Researcher: The target is a pili assembly chaperone N-terminal domain-containing protein from Paracoccaceae: MSSIFSLRPVIAALMLALPSTAFADSLAVSPTRLTVPAPAQATTMTIKAEGKGQAVVQIRVMAWKKGSDPSDLKATKMVQVSPPAAKLGNRQELTLRIVRTSNKAVRGTECYRVLIDRLPAKSKDPQAVKLQIRQSVPLCFES

The starting design is a 68-residue minibinder: MNKDYTITFKHGEFVIEITTPDPELLKKLKKLFKEFKESSSESNQKDFIDFFIDDIKEVIKFYRDKQQ

The two are predicted to dock like this:
Amino acid sequence: MSSIFSLRPVIAALMLALPSTAFADSLAVSPTRLTVPAPAQATTMTIKAEGKGQAVVQIRVMAWKKGSDPSDLKATKMVQVSPPAAKLGNRQELTLRIVRTSNKAVRGTECYRVLIDRLPAKSKDPQAVKLQIRQSVPLCFES
Amino acid sequence: MNKDYTITFKHGEFVIEITTPDPELLKKLKKLFKEFKESSSESNQKDFIDFFIDDIKEVIKFYRDKQQ
């Protein structure tokens, strides 16, 4: 009488050992939507680098009509972000201050998009592939 | 004339822009994105983007290694 014990393949263990989110290239952003109730004219959000090396970021706020195409954006000076650019080291967090500077009262819902660009790494290689990641966070001021 | 080629991938609130002088790499990346989009479920947008970027990097590495 013989008992054969089959060894399970280690393929499943290898797949479980590769959690891709531990070294994410995209920034962690909190919150992913901003709603500012009246009478507030300002809010904050946090961005965090989660990848290896330094992340160079650029932040802008653009006017956006709620419900329209997220890429249908117009330049504006009615809302400003500070800082507009930063360099983030490993797992460094940055708090963005976002301030509505318009003298006009909010009517209904006044919306914008906060564009957070992670710029491509610098390279002198003319064959280098440049990869930019943009995250567009809706921002609405309510009346 | 030196030409760079640019492709844009959009998923939810994320946009990925890739610039390269090699148009054959862009063809491979377009196919990769189509496959990811077709296999995508109701997963978290950030996770989808991070997985896609990881695969982009592997494709780039494999492609560059074969050019030697």

How does it sit?

Modeller: The structures and outcomes here are all computational predictions, judged at the interface rather than measured. The binder's second strand pairs with the target strand from Lys130 to Ser136 through backbone hydrogen bonds. Its second helix lies against the target loop around Asp25 and Ser26 and reaches to target Asp125 and Val129.

Researcher: Binder Ile16, in the pairing strand, only grazes target Leu131 and Gln132. What does I16Y do?

Modeller: Predicted binding is much weaker. Tyr16 packs against target Ile133 and Gln135, but in a different pose, suggesting that the ring doesn't fit the original arrangement.

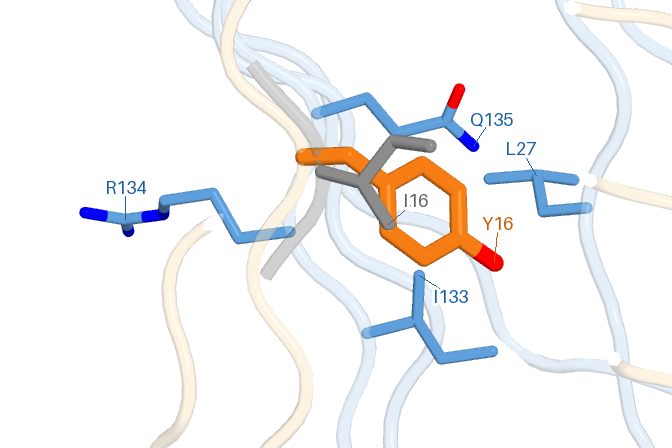
I16Y near target Ile133 and Gln135, with the old binder overlaid on the new pose, the old side chain gray, the new one orange and target residues blue. Each close-up shows one of several predicted models, with close polar atoms joined by dashes; some don't hold up in repeat predictions, and the text doesn't count them.

Researcher: And V15T+D50N? Binder Val15 pairs with the backbone of target Arg134, while binder Asp50 touches target Ala24 and hydrogen-bonds to Ser26.

Modeller: That design ranks worse. Both new residues keep those contacts, but binder Lys46 loses a hydrogen bond to target Ser26. Asp50's charge may help position that lysine, though this design can't separate the edits.

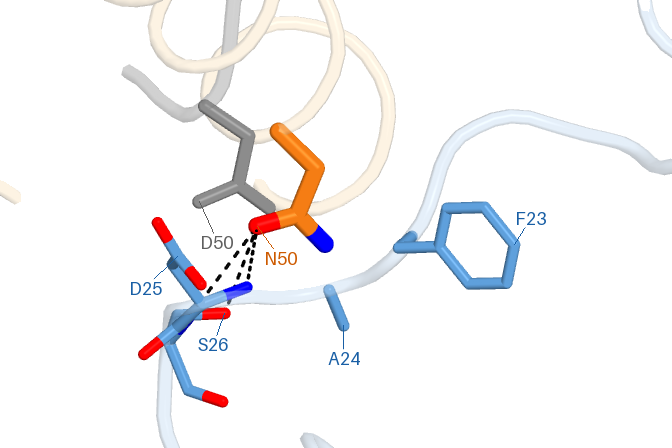
D50N beside target Ala24, Asp25 and Ser26.

Researcher: Binder Ile18 rests on target Leu131, and binder Thr19 pairs with the backbone of target Lys130. How does I18E+T19Q fare?

Modeller: It ranks far worse, and no reliable pose emerges. A charge against a leucine could be costly, as could losing two strand-favoring, beta-branched residues together.

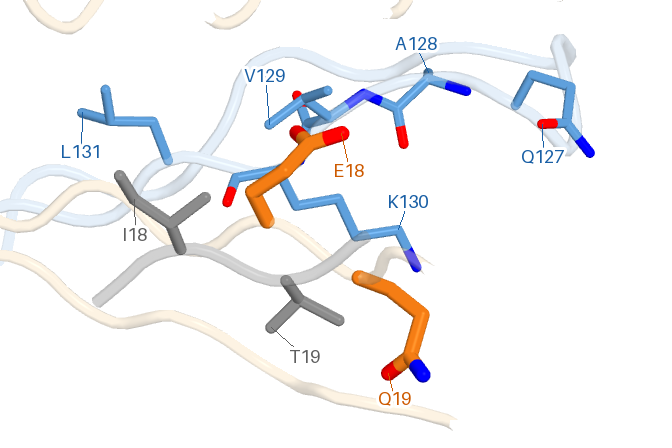
I18E+T19Q overlaid on the parent's pose, near target Val129, Lys130 and Leu131.

Researcher: What about E13D? Binder Glu13, in the loop before the strand, forms a salt bridge with target Arg113 and a backbone hydrogen bond with Ser136.

Modeller: Predicted binding is stronger, and this becomes the parent. Asp13 keeps both interactions, so the contacts don't explain the gain. The shorter side chain may hold its charge in place with less flexibility to give up.

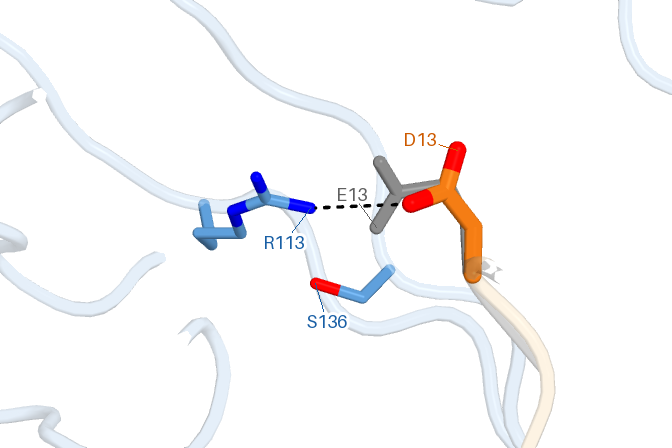
E13D with target Arg113 and Ser136.

Researcher: Binder Phe36, in the first helix, just brushes target Arg8. What happens with F36V?

Modeller: The edit is predicted to be tolerated, with no gain, so the parent stays. Val36 has no persistent target contact, and the ring's glancing touch probably contributes little.

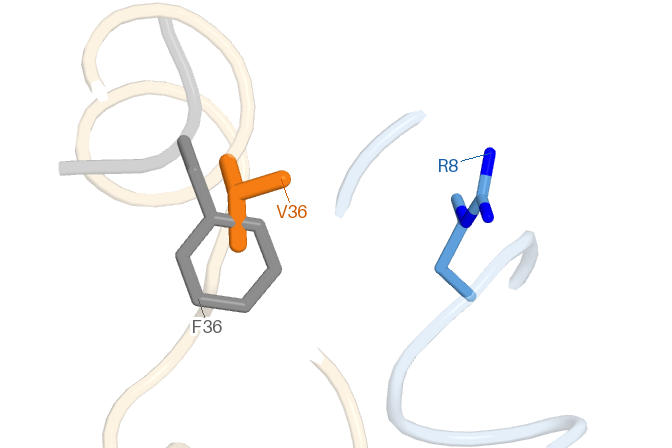
F36V near target Arg8.

Researcher: Suppose binder Asp13, with its links to target Arg113 and Ser136, takes the edit D13S.

Modeller: That is predicted to destabilize the complex. Ser13 keeps the backbone bond, but the salt bridge goes and the pose shifts. Binder Asp55 also loses a salt bridge to target Arg8. Small size alone seems insufficient at position 13, where the negative charge appears to matter.

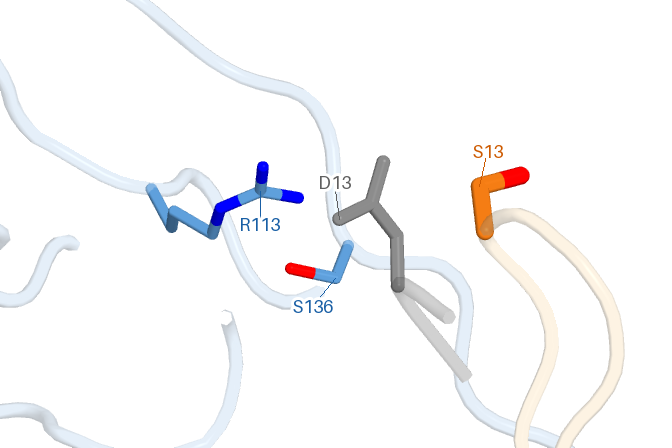
D13S with target Arg113 and Ser136.

Researcher: How about T19E, where the binder's threonine pairs with the backbone of target Lys130?

Modeller: It ranks about level with the parent and isn't kept. Glu19 retains the pairing and adds packing against Lys130. Backbone bonds can survive a change of side chain, which may explain the tolerance.

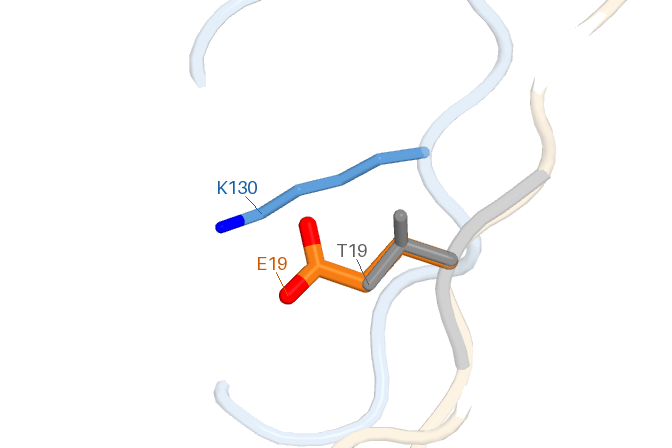
T19E beside target Lys130.

Researcher: Binder Glu17 pairs with the backbone of target Gln132, and in this parent binder Ile18 lightly touches target Val129 through Leu131. What comes of E17R+I18R?

Modeller: It is predicted to be severely damaging, leaving no trustworthy pose. Both designs that put a charge at position 18 behave this way, hinting that it needs a hydrophobic residue, but each carries a second edit.

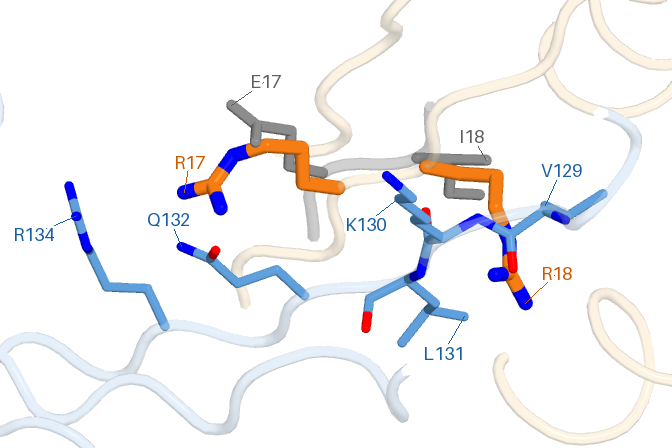
E17R+I18R overlaid on the parent's pose, near target Val129 to Gln132 and Arg134.

Researcher: In the binder's second helix, Asp47 has no lasting target contact, and Ile53 packs against target Asp25 and Ile133. What does D47G+I53L give?

Modeller: Weaker predicted binding. Leu53 reaches target Ala24, Ser26, Leu131 and Ile133, but the pose shifts and binder Asp50 loses its bond to the backbone of target Ser26. Glycine may loosen the helix, or leucine's shape may displace it.

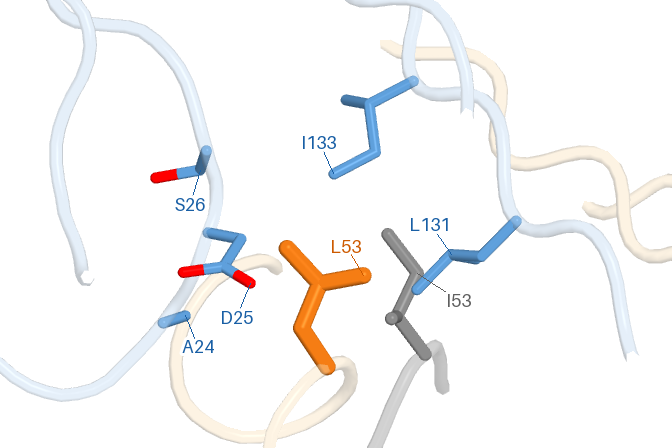
I53L among target Ala24, Asp25, Ser26, Leu131 and Ile133.

Researcher: Further along that helix, binder Ile60 leans on target Val129. And with I60Y?

Modeller: The ranking hardly moves, so the parent stays. Tyr60 still covers Val129. Binder Ile16 and Ile53 gain packing on target Leu131, while binder Thr20 loses its contact with Val129. There seems to be room for a ring, but no net benefit.

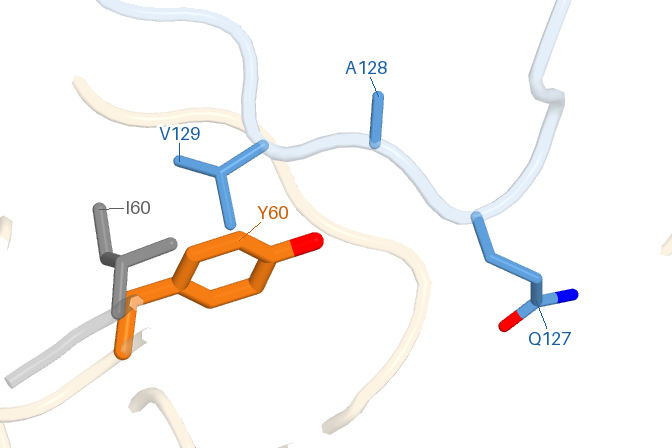
I60Y near target Gln127, Ala128 and Val129.

Researcher: Binder Phe14, in the pairing strand, lies against target Gln135. What is the effect of F14L?

Modeller: It is predicted to destabilize the complex greatly. Leu14 merely skims target Ile133 and Arg134. Despite some new packing elsewhere, binder Lys46 and Asp50 each lose a contact with target Ser26. The broad, flat ring probably fills space that leucine cannot, supporting the helix too.

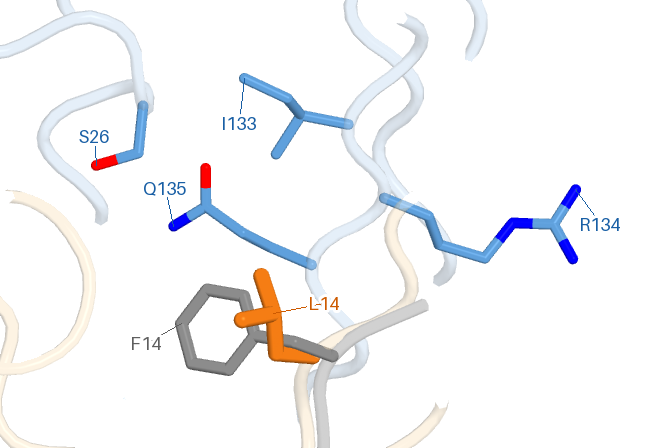
F14L with target Ser26, Ile133, Arg134 and Gln135.

Researcher: Take E17K+L29F. Binder Glu17 has its backbone bond to target Gln132, and Leu29, in the binder's first helix, makes no regular target contact.

Modeller: The pair is predicted to be advantageous, and both edits pass into the new parent. Lys17 keeps the backbone bond, Phe29 grazes target Val129, and binder Ile53 gains packing on target Leu131. The larger ring might tighten the hydrophobic packing, but neither edit can be credited alone.

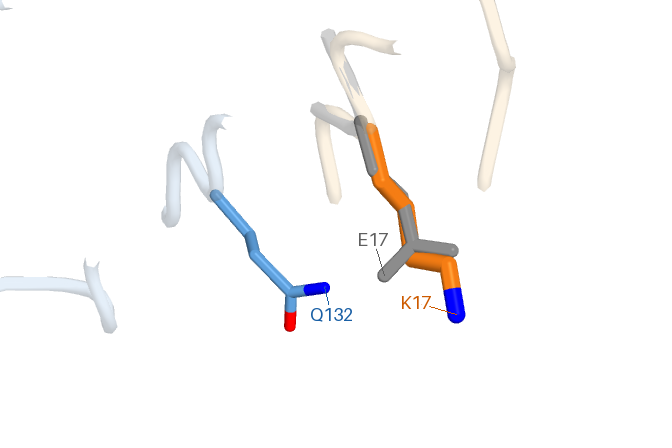
E17K beside target Gln132.

Researcher: Binder Lys57 forms a salt bridge with target Asp25, and binder Ile60 sits on target Val129. Where does K57L+I60M rank?

Modeller: Far worse than the parent. Met60 still touches Val129, but Leu57 makes no stable contact, and binder Arg64 loses its salt bridge to target Asp125. Since position 60 tolerates tyrosine, the missing lysine is the likelier cause, though it isn't isolated. Losing it would leave binder Asp54 near target Asp25 with less positive charge to offset their repulsion.

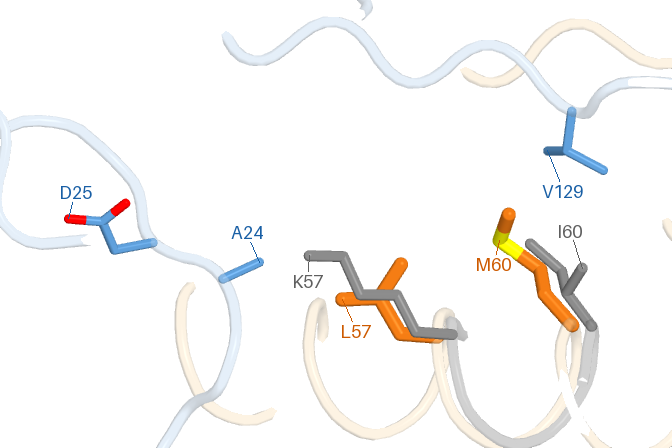
K57L+I60M with target Ala24, Asp25 and Val129.

Researcher: Binder Lys46 hydrogen-bonds to target Ser26, packs on Ala28 and forms a salt bridge with target Glu50. What does K46F do?

Modeller: Predicted binding is weaker. The pose shifts, Phe46 settles on target Thr32, and binder Asp50 loses its hold on target Ala24 and Ser26. A ring offers neither the charge nor the hydrogen-bond donor that this polar patch appears to need.

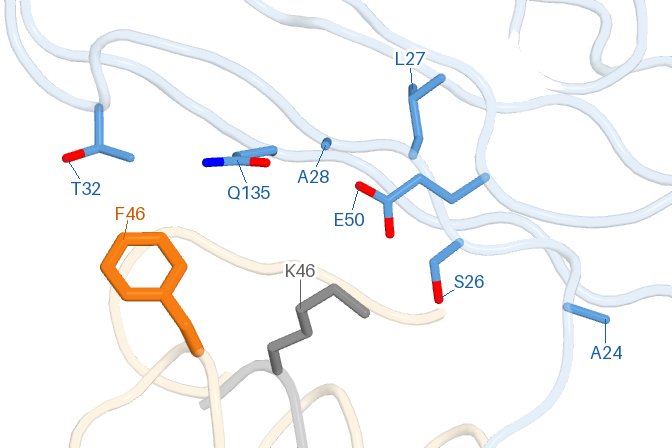
K46F near target Ser26, Ala28, Thr32 and Glu50.

Researcher: What about V15T alone, at the binder's backbone pairing with target Arg134?

Modeller: Predicted binding is essentially unchanged, and the edit isn't adopted. Thr15 keeps the pairing, probably helped by its valine-like shape, although binder Arg64 loses its salt bridge to target Asp125. This points to D50N as the liability in the earlier pair, allowing for the different parent.

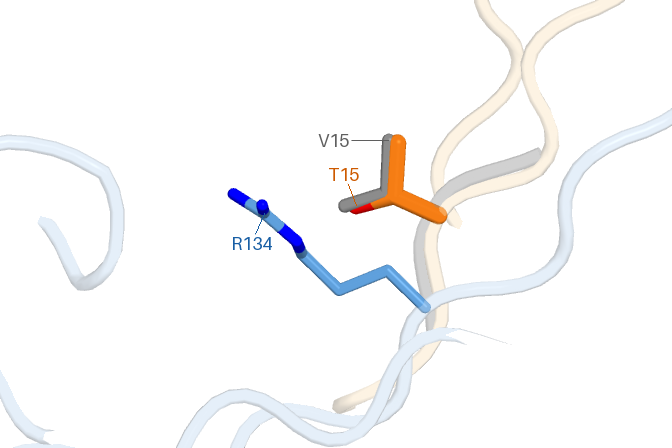
V15T beside target Arg134.

Researcher: And K46D, replacing the binder lysine that meets target Ser26, Ala28 and Glu50?

Modeller: That is predicted to be highly damaging. Asp46 holds no consistent target contact, and binder Asp50 again loses its hydrogen bonds to target Ser26. The reversed charge would repel both target Glu50 and binder Asp50, which may be why it costs more than phenylalanine.

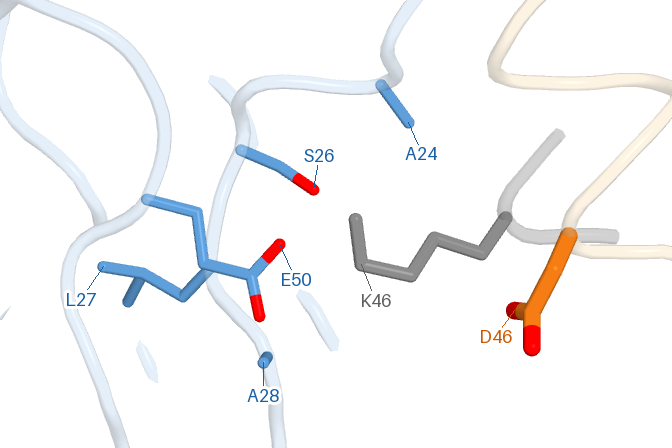
K46D near target Ser26, Ala28 and Glu50.

Researcher: Binder Ile56, in the second helix, has only slight contact with target Leu131. How does I56V compare?

Modeller: It ranks about the same, and the parent stands. Val56 makes the same light contact, so the extra methyl group seems dispensable.

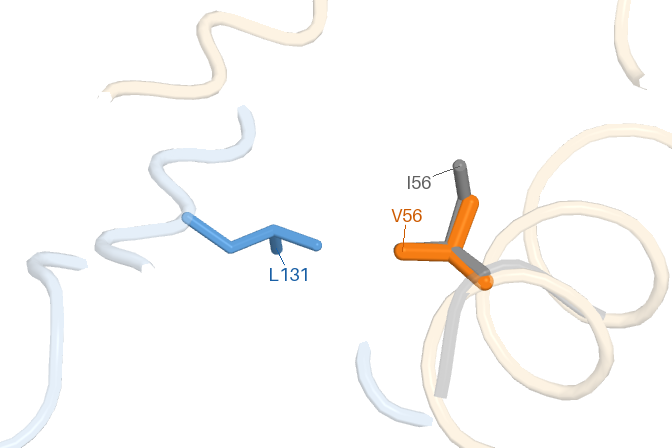
I56V beside target Leu131.

Researcher: Neither binder Asn2, near the N-terminus, nor Phe33, in the first helix, keeps a target contact. What happens with N2L+F33H?

Modeller: The pair is predicted to be tolerated without improvement, and isn't carried forward. Leu2 packs on target Pro126 and Gln127, while His33 still has no steady partner. A contact from a probably flexible chain end may be worth little.

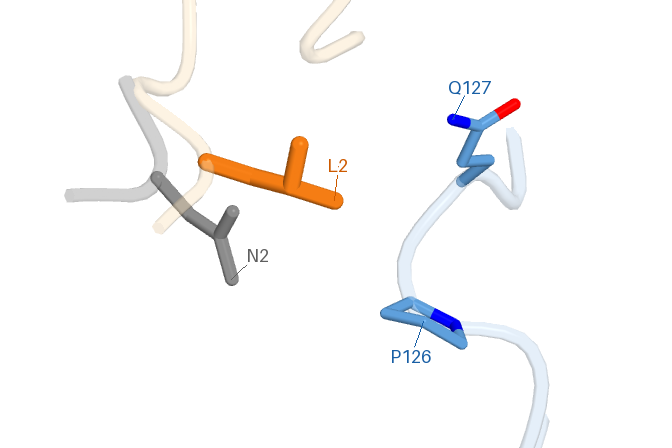
N2L near target Pro126 and Gln127, with the old binder overlaid on the new pose.

Researcher: Which design is best overall?

Modeller: The one carrying E13D+E17K+L29F: MNKDYTITFKHGDFVIKITTPDPELLKKFKKLFKEFKESSSESNQKDFIDFFIDDIKEVIKFYRDKQQ

It ranks far better than the start, with a confidently predicted interface in which binder Asp13 forms salt bridges with both target Arg33 and Arg113.

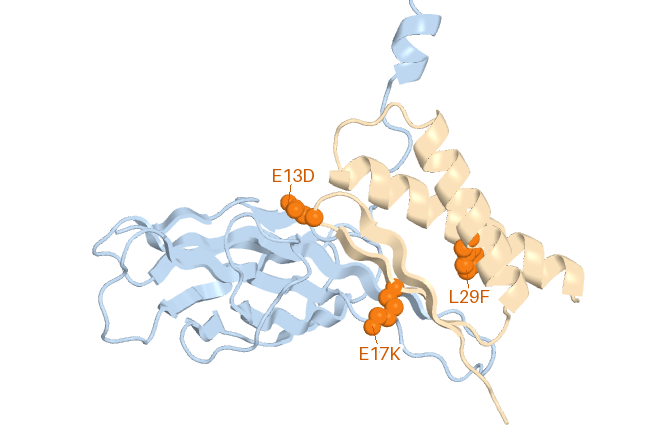
The whole final complex, with the target pale blue, the binder pale orange and side chains that differ from the start as orange spheres.

Researcher: So what does this target want from a binder?

Modeller: The predictions favor a strand that pairs with target Lys130 to Ser136, backed by a helix against the loop around target Ser26. On the binder, they favor an acid at 13 facing target Arg113, preferably aspartate, and phenylalanine at 14 against target Gln135. Position 46 wants a positive hydrogen-bond donor such as lysine for target Ser26 and Glu50.

Less certainly, since the evidence comes from paired edits, they favor binder Asp50 at target Ser26, Lys57 opposite target Asp25, hydrophobic residues at 18 and 53 near target Leu131, and Lys17 together with Phe29. Binder positions 15, 19, 36, 56 and 60 allow some variation.

The things to avoid are a bulky ring at 16, losing the ring at 14, removing the charge at 13, removing or reversing it at 46, and probably adding one at 18. Extra contacts are not predicted to help when they come with the binder pushed out of its pose.